Q: The target is the glycosyl transferase family 28 C-terminal domain-containing protein from Alphaproteobacteria.

Target sequence: MIFVTVGTQLPFPRLIDAMDELAPQLGEKVIAQCGPEGNGWQNIEVHDNNTPEEFRAYMREARVVVAHAGIGTILTAKQLGIPLIIVPRRIAFDEHRNDHQLATARYAEKLPGIHVAWTVDDLGPLLRQPNLEPAQDTPGPSHPALVSRLRRFVDED

Starting minibinder: QRSYFEDFLEEVFELAKKAIRERGISAKEFFRVAREELKQVNPKAYKRFLSFFSSEEELEEYGERYAERHGALSAIRYFLFALYIASSAQ

A: All structures and outcomes here are computed predictions, not laboratory measurements.

Q: What does F5R + E11K + L38E + A86S do to the binder? In helix 1, F5 rests on target L75 and Q79, and E11 forms a salt bridge with R151. L38 in helix 2 touches L146, and A86's backbone in helix 5 hydrogen-bonds to Y107.

A: The mutant is predicted to be severely damaging, with no reliable binding pose. Putting charges against target leucines and a lysine opposite R151 could each be responsible.

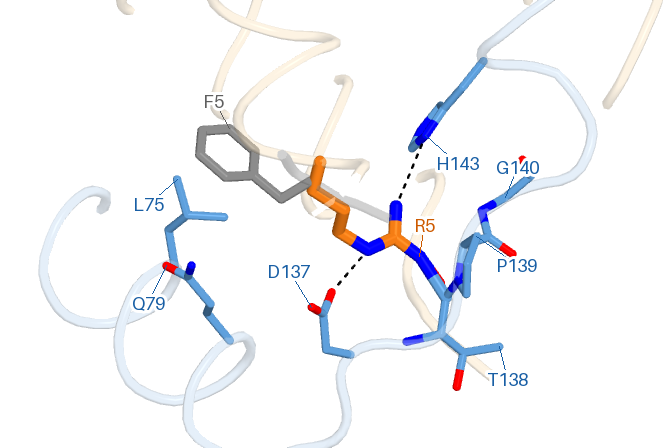
F5→R near target L75, Q79 and D137, with old side chains gray, new ones orange and target residues blue. The close-ups each come from a single predicted structure, whose polar contacts are dashed; the text counts only contacts that most of the models share.

Q: What about A34K + L38F? These helix 2 residues lie against target L150 and L146, respectively.

A: Expect a much weaker binder. The pose becomes uncertain, perhaps because both larger side chains crowd the leucines and lysine brings charge to a nonpolar patch.

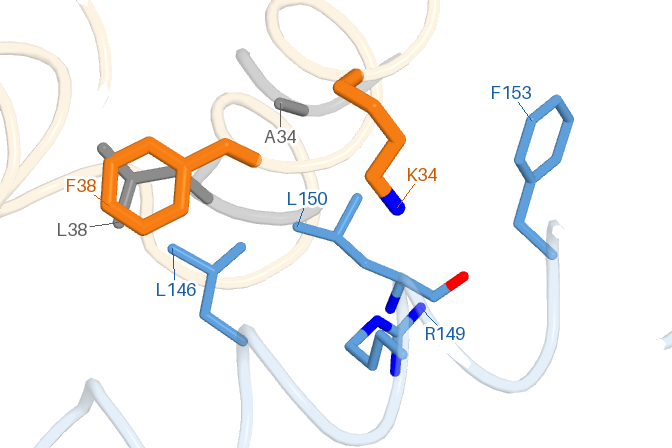
A34→K + L38→F, overlaid on the earlier pose, with target L146, R149, L150 and F153.

Q: How does V33A + L38Y + Q40L + E61L fare? Along helix 2, V33 meets target F153, L38 meets L146 and Q40 meets R149. E61 in helix 4 has no steady partner.

A: It is computed to be highly unfavorable, again without a dependable pose. Every mutant replacing L38 has fared badly, which suggests leucine suits the site, though it never changes alone.

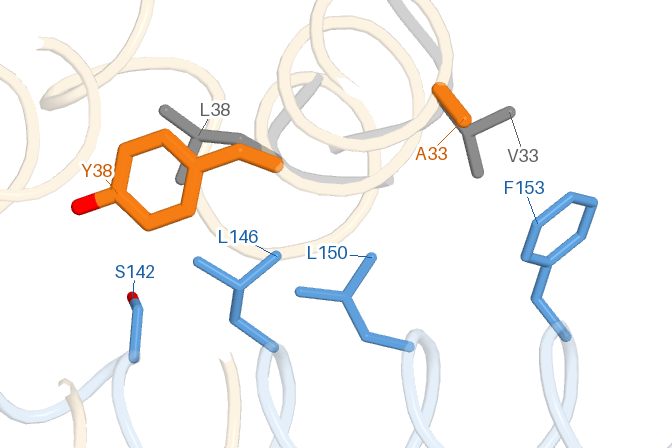
V33→A + L38→Y, overlaid on the earlier pose, with target S142, L146, L150 and F153.

Q: And F5H + A34G + Y62F? F5 covers target L75 and Q79, A34 touches L150, and Y62 in helix 4 makes no lasting contact.

A: The combination is predicted to be very damaging. H5 hydrogen-bonds to target D137 but leaves L75, G34 only grazes the target, and F62 stays out of contact. Lost nonpolar packing may be the cost, and glycine tends to destabilize helices.

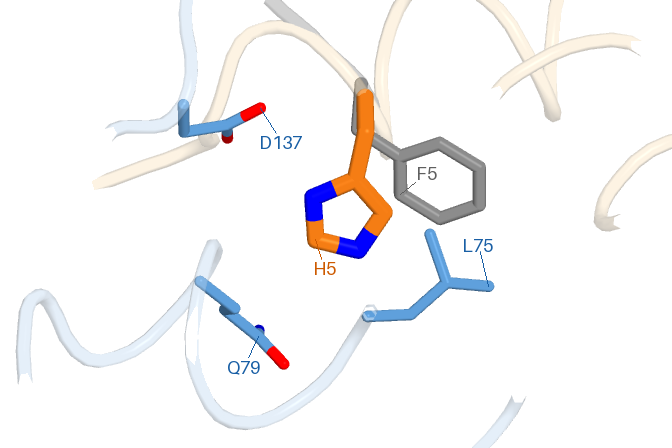
F5→H with target L75, Q79 and D137.

Q: Take F8A + E58P. F8 in helix 1 sits against target H143, L146 and V147, while E58 in helix 4 pairs with R97 and hydrogen-bonds to N98.

A: This is computed to be strongly unfavorable, and no trustworthy pose emerges. Alanine probably leaves a gap where the ring was, while proline removes the charge and may distort its helix.

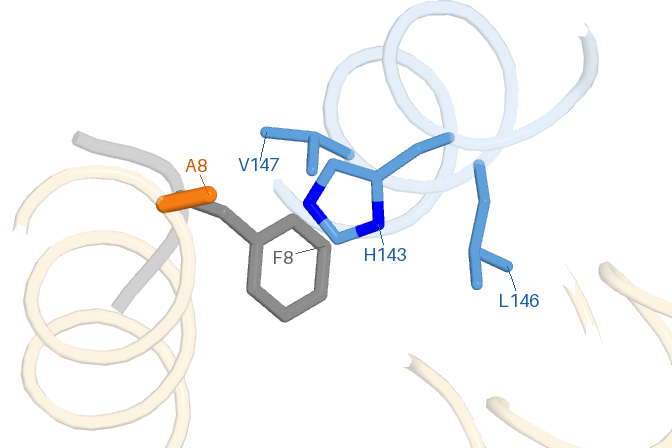
F8→A with target H143, L146 and V147.

Q: What happens with F30I + A82G? F30 in helix 2 contacts target L150, and A82 in helix 5 just brushes I71.

A: A far weaker binder is expected, with its placement unresolved. Both residues shrink, so the binder's own helical packing may suffer along with the interface.

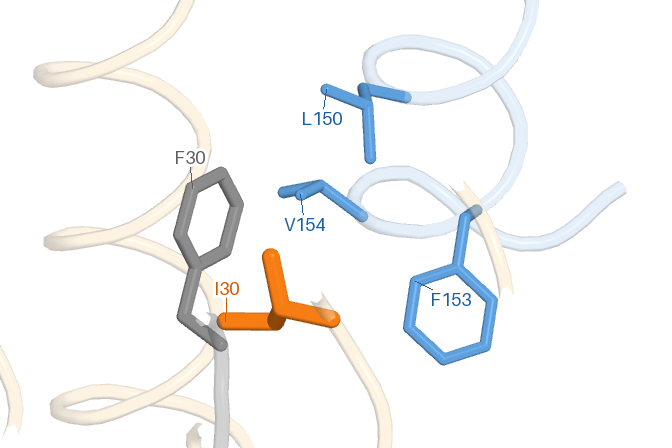
F30→I with target L150, F153 and V154.

Q: Consider E37Q + F52L + I85T + Q90M. E37 in helix 2 pairs with target R149, and F52 in helix 3 touches I71, T104 and Y107. I85 in helix 5 contacts I71, L75, K78 and Y107, and terminal Q90 touches P141.

A: These mutations are predicted to be heavily damaging. Q37 reduces the salt bridge to a hydrogen bond, L52 and T85 keep only target Y107, and M90 loses contact. Smaller side chains likely leave the nonpolar surface around I71 underfilled.

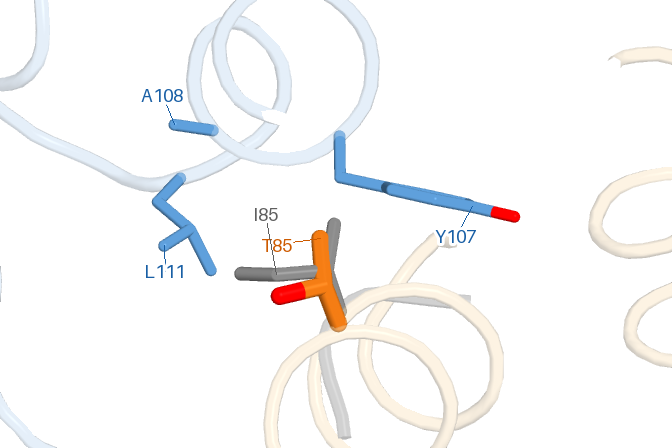
I85→T with target Y107, A108 and L111, the old binder overlaid on the new pose.

Q: How about F8W + I85L? F8 lies on target H143, L146 and V147, and I85 on I71, L75, K78 and Y107.

A: The pair is computed to be highly favorable and replaces the starting design as the incumbent. W8 gives up target L146 but hydrogen-bonds to the backbone of H143, which phenylalanine's ring cannot do. L85 exchanges K78 for I74, plausibly a better nonpolar fit. Either mutation could supply the gain.

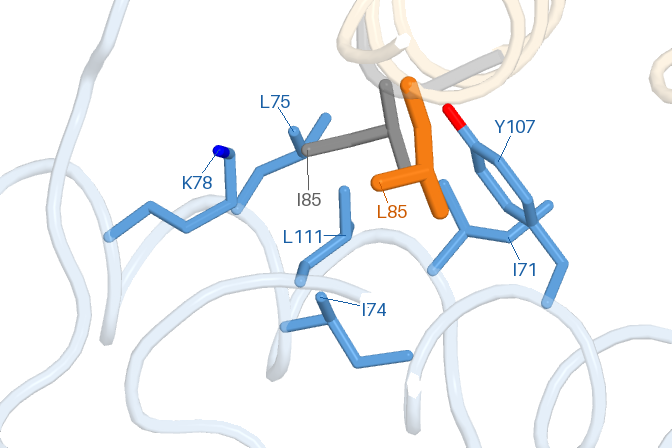
I85→L with target I71, I74, L75, K78, Y107 and L111.

Q: From there, what does L85N + S88Q do? L85 nestles among target I71, I74, L75 and Y107, and the backbone of S88, in the tail, hydrogen-bonds to Y107.

A: The mutant is expected to be a much weaker binder than the incumbent. Both new residues hydrogen-bond to target K78, and Q88 also reaches T138 and H143, but N85 loses I71 and I74. Polar bonds apparently cannot replace that hydrophobic packing.

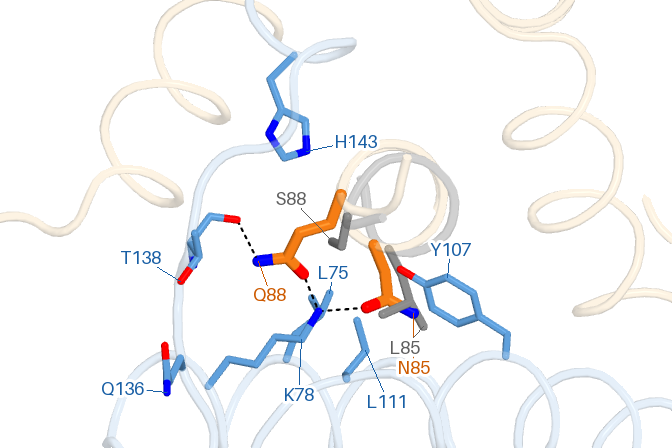
L85→N + S88→Q with target L75, K78, Y107, T138 and H143.

Q: What of G63F + F81M + S87L? G63 in helix 4 has no steady target contact. In helix 5, F81 touches target L75 and S87 touches H143.

A: This set is predicted to be advantageous and becomes the incumbent. L87 spreads across target S142, H143 and L146, M81 keeps L75, and F63 remains off the interface. Leucine's broader coverage may help, as may replacing a helical glycine, but the effects cannot be separated.

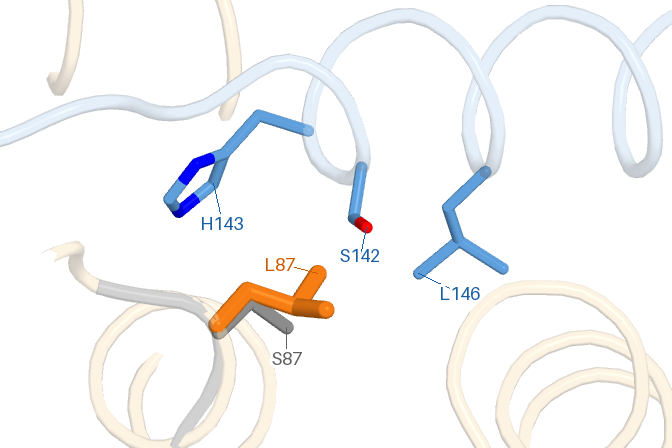
S87→L with target S142, H143 and L146.

Q: And E6D + I25L + L73M? E6 in helix 1 hydrogen-bonds to target Q79, loop residue I25 touches F153, and L73 in helix 5 has no regular partner.

A: They are predicted to be tolerated, with essentially no change, so the incumbent stays. D6 keeps the hydrogen bond, L25 still meets target F153, and M73 adds no contact, as might be expected of such conservative swaps.

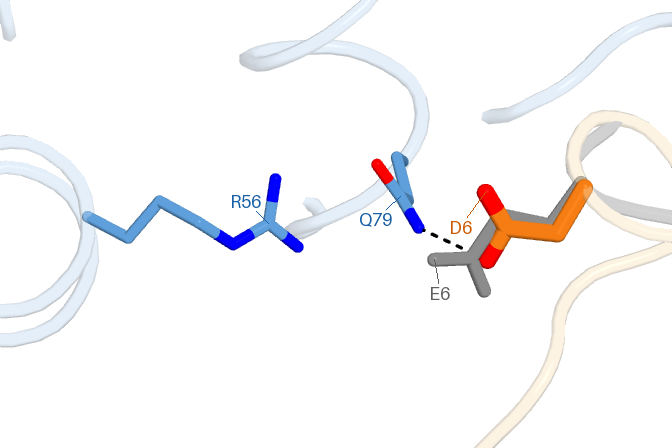
E6→D with target R56 and Q79.

Q: How does R23K + Q40K + R48V + L80F compare? R23 in helix 1 hydrogen-bonds to the target backbone at V154 and E156. Q40 touches R149, R48 in helix 3 touches Y107, and L80 in helix 5 lacks a steady contact.

A: A stronger binder is expected, and all four mutations join the incumbent. F80 reaches target L150, K23 bonds to the backbone of F153 and E156, and V48 retains Y107. K40 sits near the like charge of R149, so it may be a passenger. The added aromatic packing is a plausible but unisolated cause.

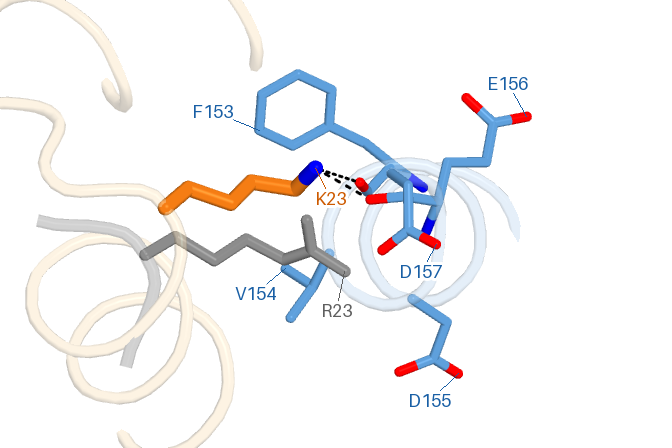
R23→K with target F153, V154, D155, E156 and D157.

Q: What about F5Y + L85W? F5 contacts target L75 and Q79, and L85 occupies the patch of I71, I74, L75 and Y107.

A: The pair is computed to be unfavorable. W85 additionally reaches target T104, A108 and L111, but loses the backbone hydrogen bond to Y107, and binder F52 also leaves Y107. Y5 loses Q79. Tryptophan may be bulky enough to displace its neighbors, although tyrosine could share the blame.

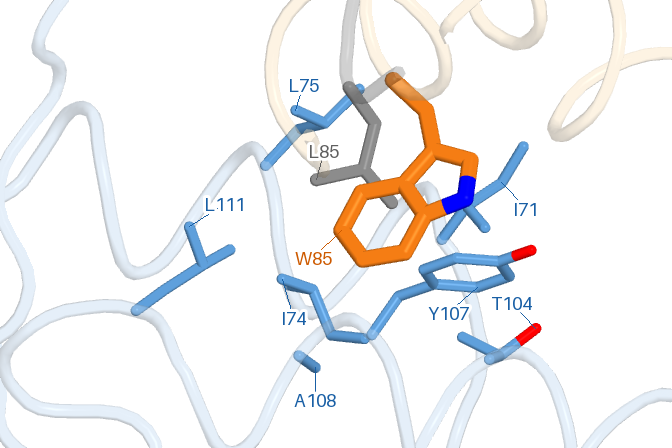
L85→W with target I71, I74, L75, T104, Y107, A108 and L111.

Q: Consider E6R + V41I + F53Y + A82L. V41 in helix 2 touches target S142, A145 and R149. E6, F53 in helix 3 and A82 only skim Q79, H100 and I71, respectively.

A: The result is predicted to be severely damaging. I41 trades target S142 for L146, Y53 hydrogen-bonds to H100, L82 reaches I71, H100, T104 and Y107, and R6 stays marginal. These richer contacts do not explain the decline, though crowding is possible.

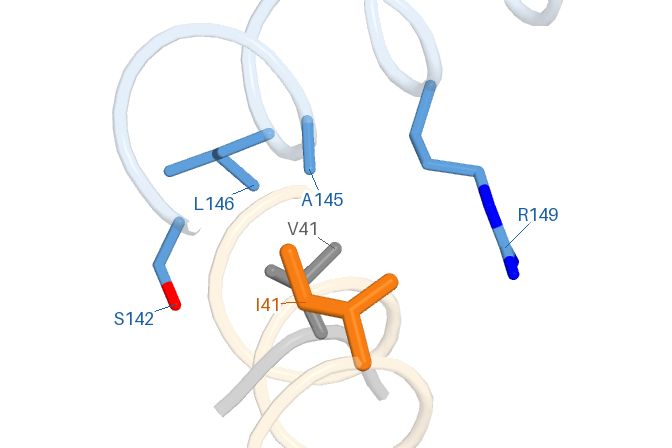
V41→I with target S142, A145, L146 and R149.

Q: What follows from V41L + F80Y + Y84L? V41 lies on target S142, A145 and R149, and F80 on L150. Y84 in helix 5 packs against L75, D137 and H143, hydrogen-bonding to the latter two.

A: This mutant is expected to be a far weaker binder. L84 keeps only packing with target H143. Y80 leaves L150 to hydrogen-bond with H143, binder W8 loses its own bond there, and L41 shifts from S142 to L146. Losing tyrosine's ring and hydroxyl at 84 probably contributes.

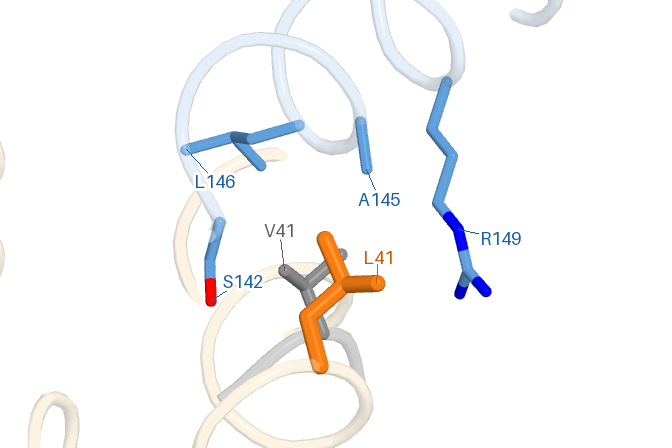
V41→L with target S142, A145, L146 and R149.

Q: And V41L + F80L + A82L + L85A? V41 touches target S142, A145 and R149, F80 touches L150, A82 grazes I71, and L85 contacts I71, I74, L75 and Y107.

A: Together they are computed to be strongly unfavorable. A85 loses target I74 and L75, and L80 loses L150. L41 adds L146 and L82 settles on I71, but these gains seemingly cannot offset the vacated nonpolar surface.

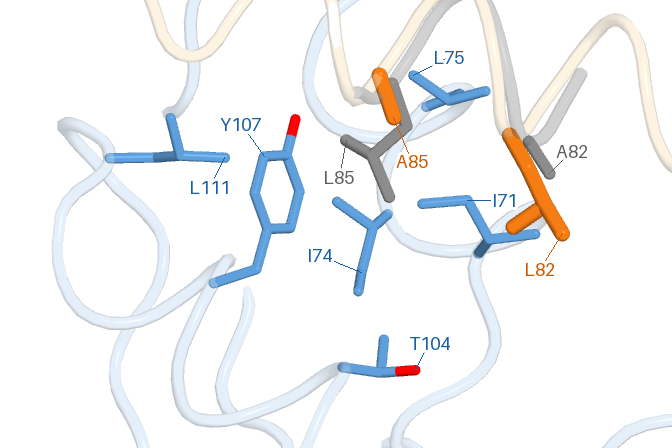
L85→A + A82→L with target I71, I74, L75, T104, Y107 and L111.

Q: Which design comes out best overall?

A: The incumbent carrying F8W + I85L, G63F + F81M + S87L and R23K + Q40K + R48V + L80F. It has a confidently modelled interface and is expected to be a much stronger binder than the starting design.

Final sequence: QRSYFEDWLEEVFELAKKAIREKGISAKEFFRVAREELKKVNPKAYKVFLSFFSSEEELEEYFERYAERHGALSAIRYFFMALYLALSAQ

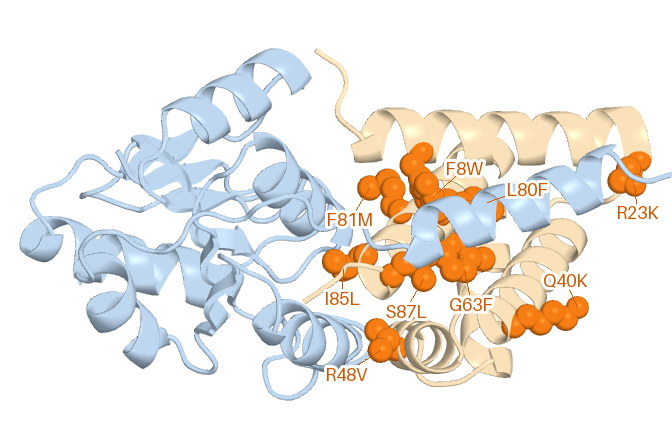
The final complex, with the target pale blue, the binder pale orange and side chains differing from the start as orange spheres.

Q: What does this target want from a binder?

A: The predictions favor well-fitted nonpolar side chains on two surfaces. On the target's I71, I74, L75 and Y107 patch, they favor leucine at binder position 85, supported by F5, F52 and M81. Along the target helix from S142 to V154, they favor aromatics at binder positions 8, 30 and 80, leucine at 15 and 87, and compact valine at 41.

Polar groups in the best design have specific partners. Binder W8 bonds to the backbone of target H143 and Y84 to D137, while binder E11, K18 and E37 pair with target R151, D155 and R149.

The predictions disfavor mutants with small, polar or very bulky residues at binder position 85, replacements of F5, L38 or Y84, larger residues at 41 or 82, and new helical glycines or prolines. Because mutations always come in groups, these preferences are inferences, but extra contacts alone do not make a better predicted binder.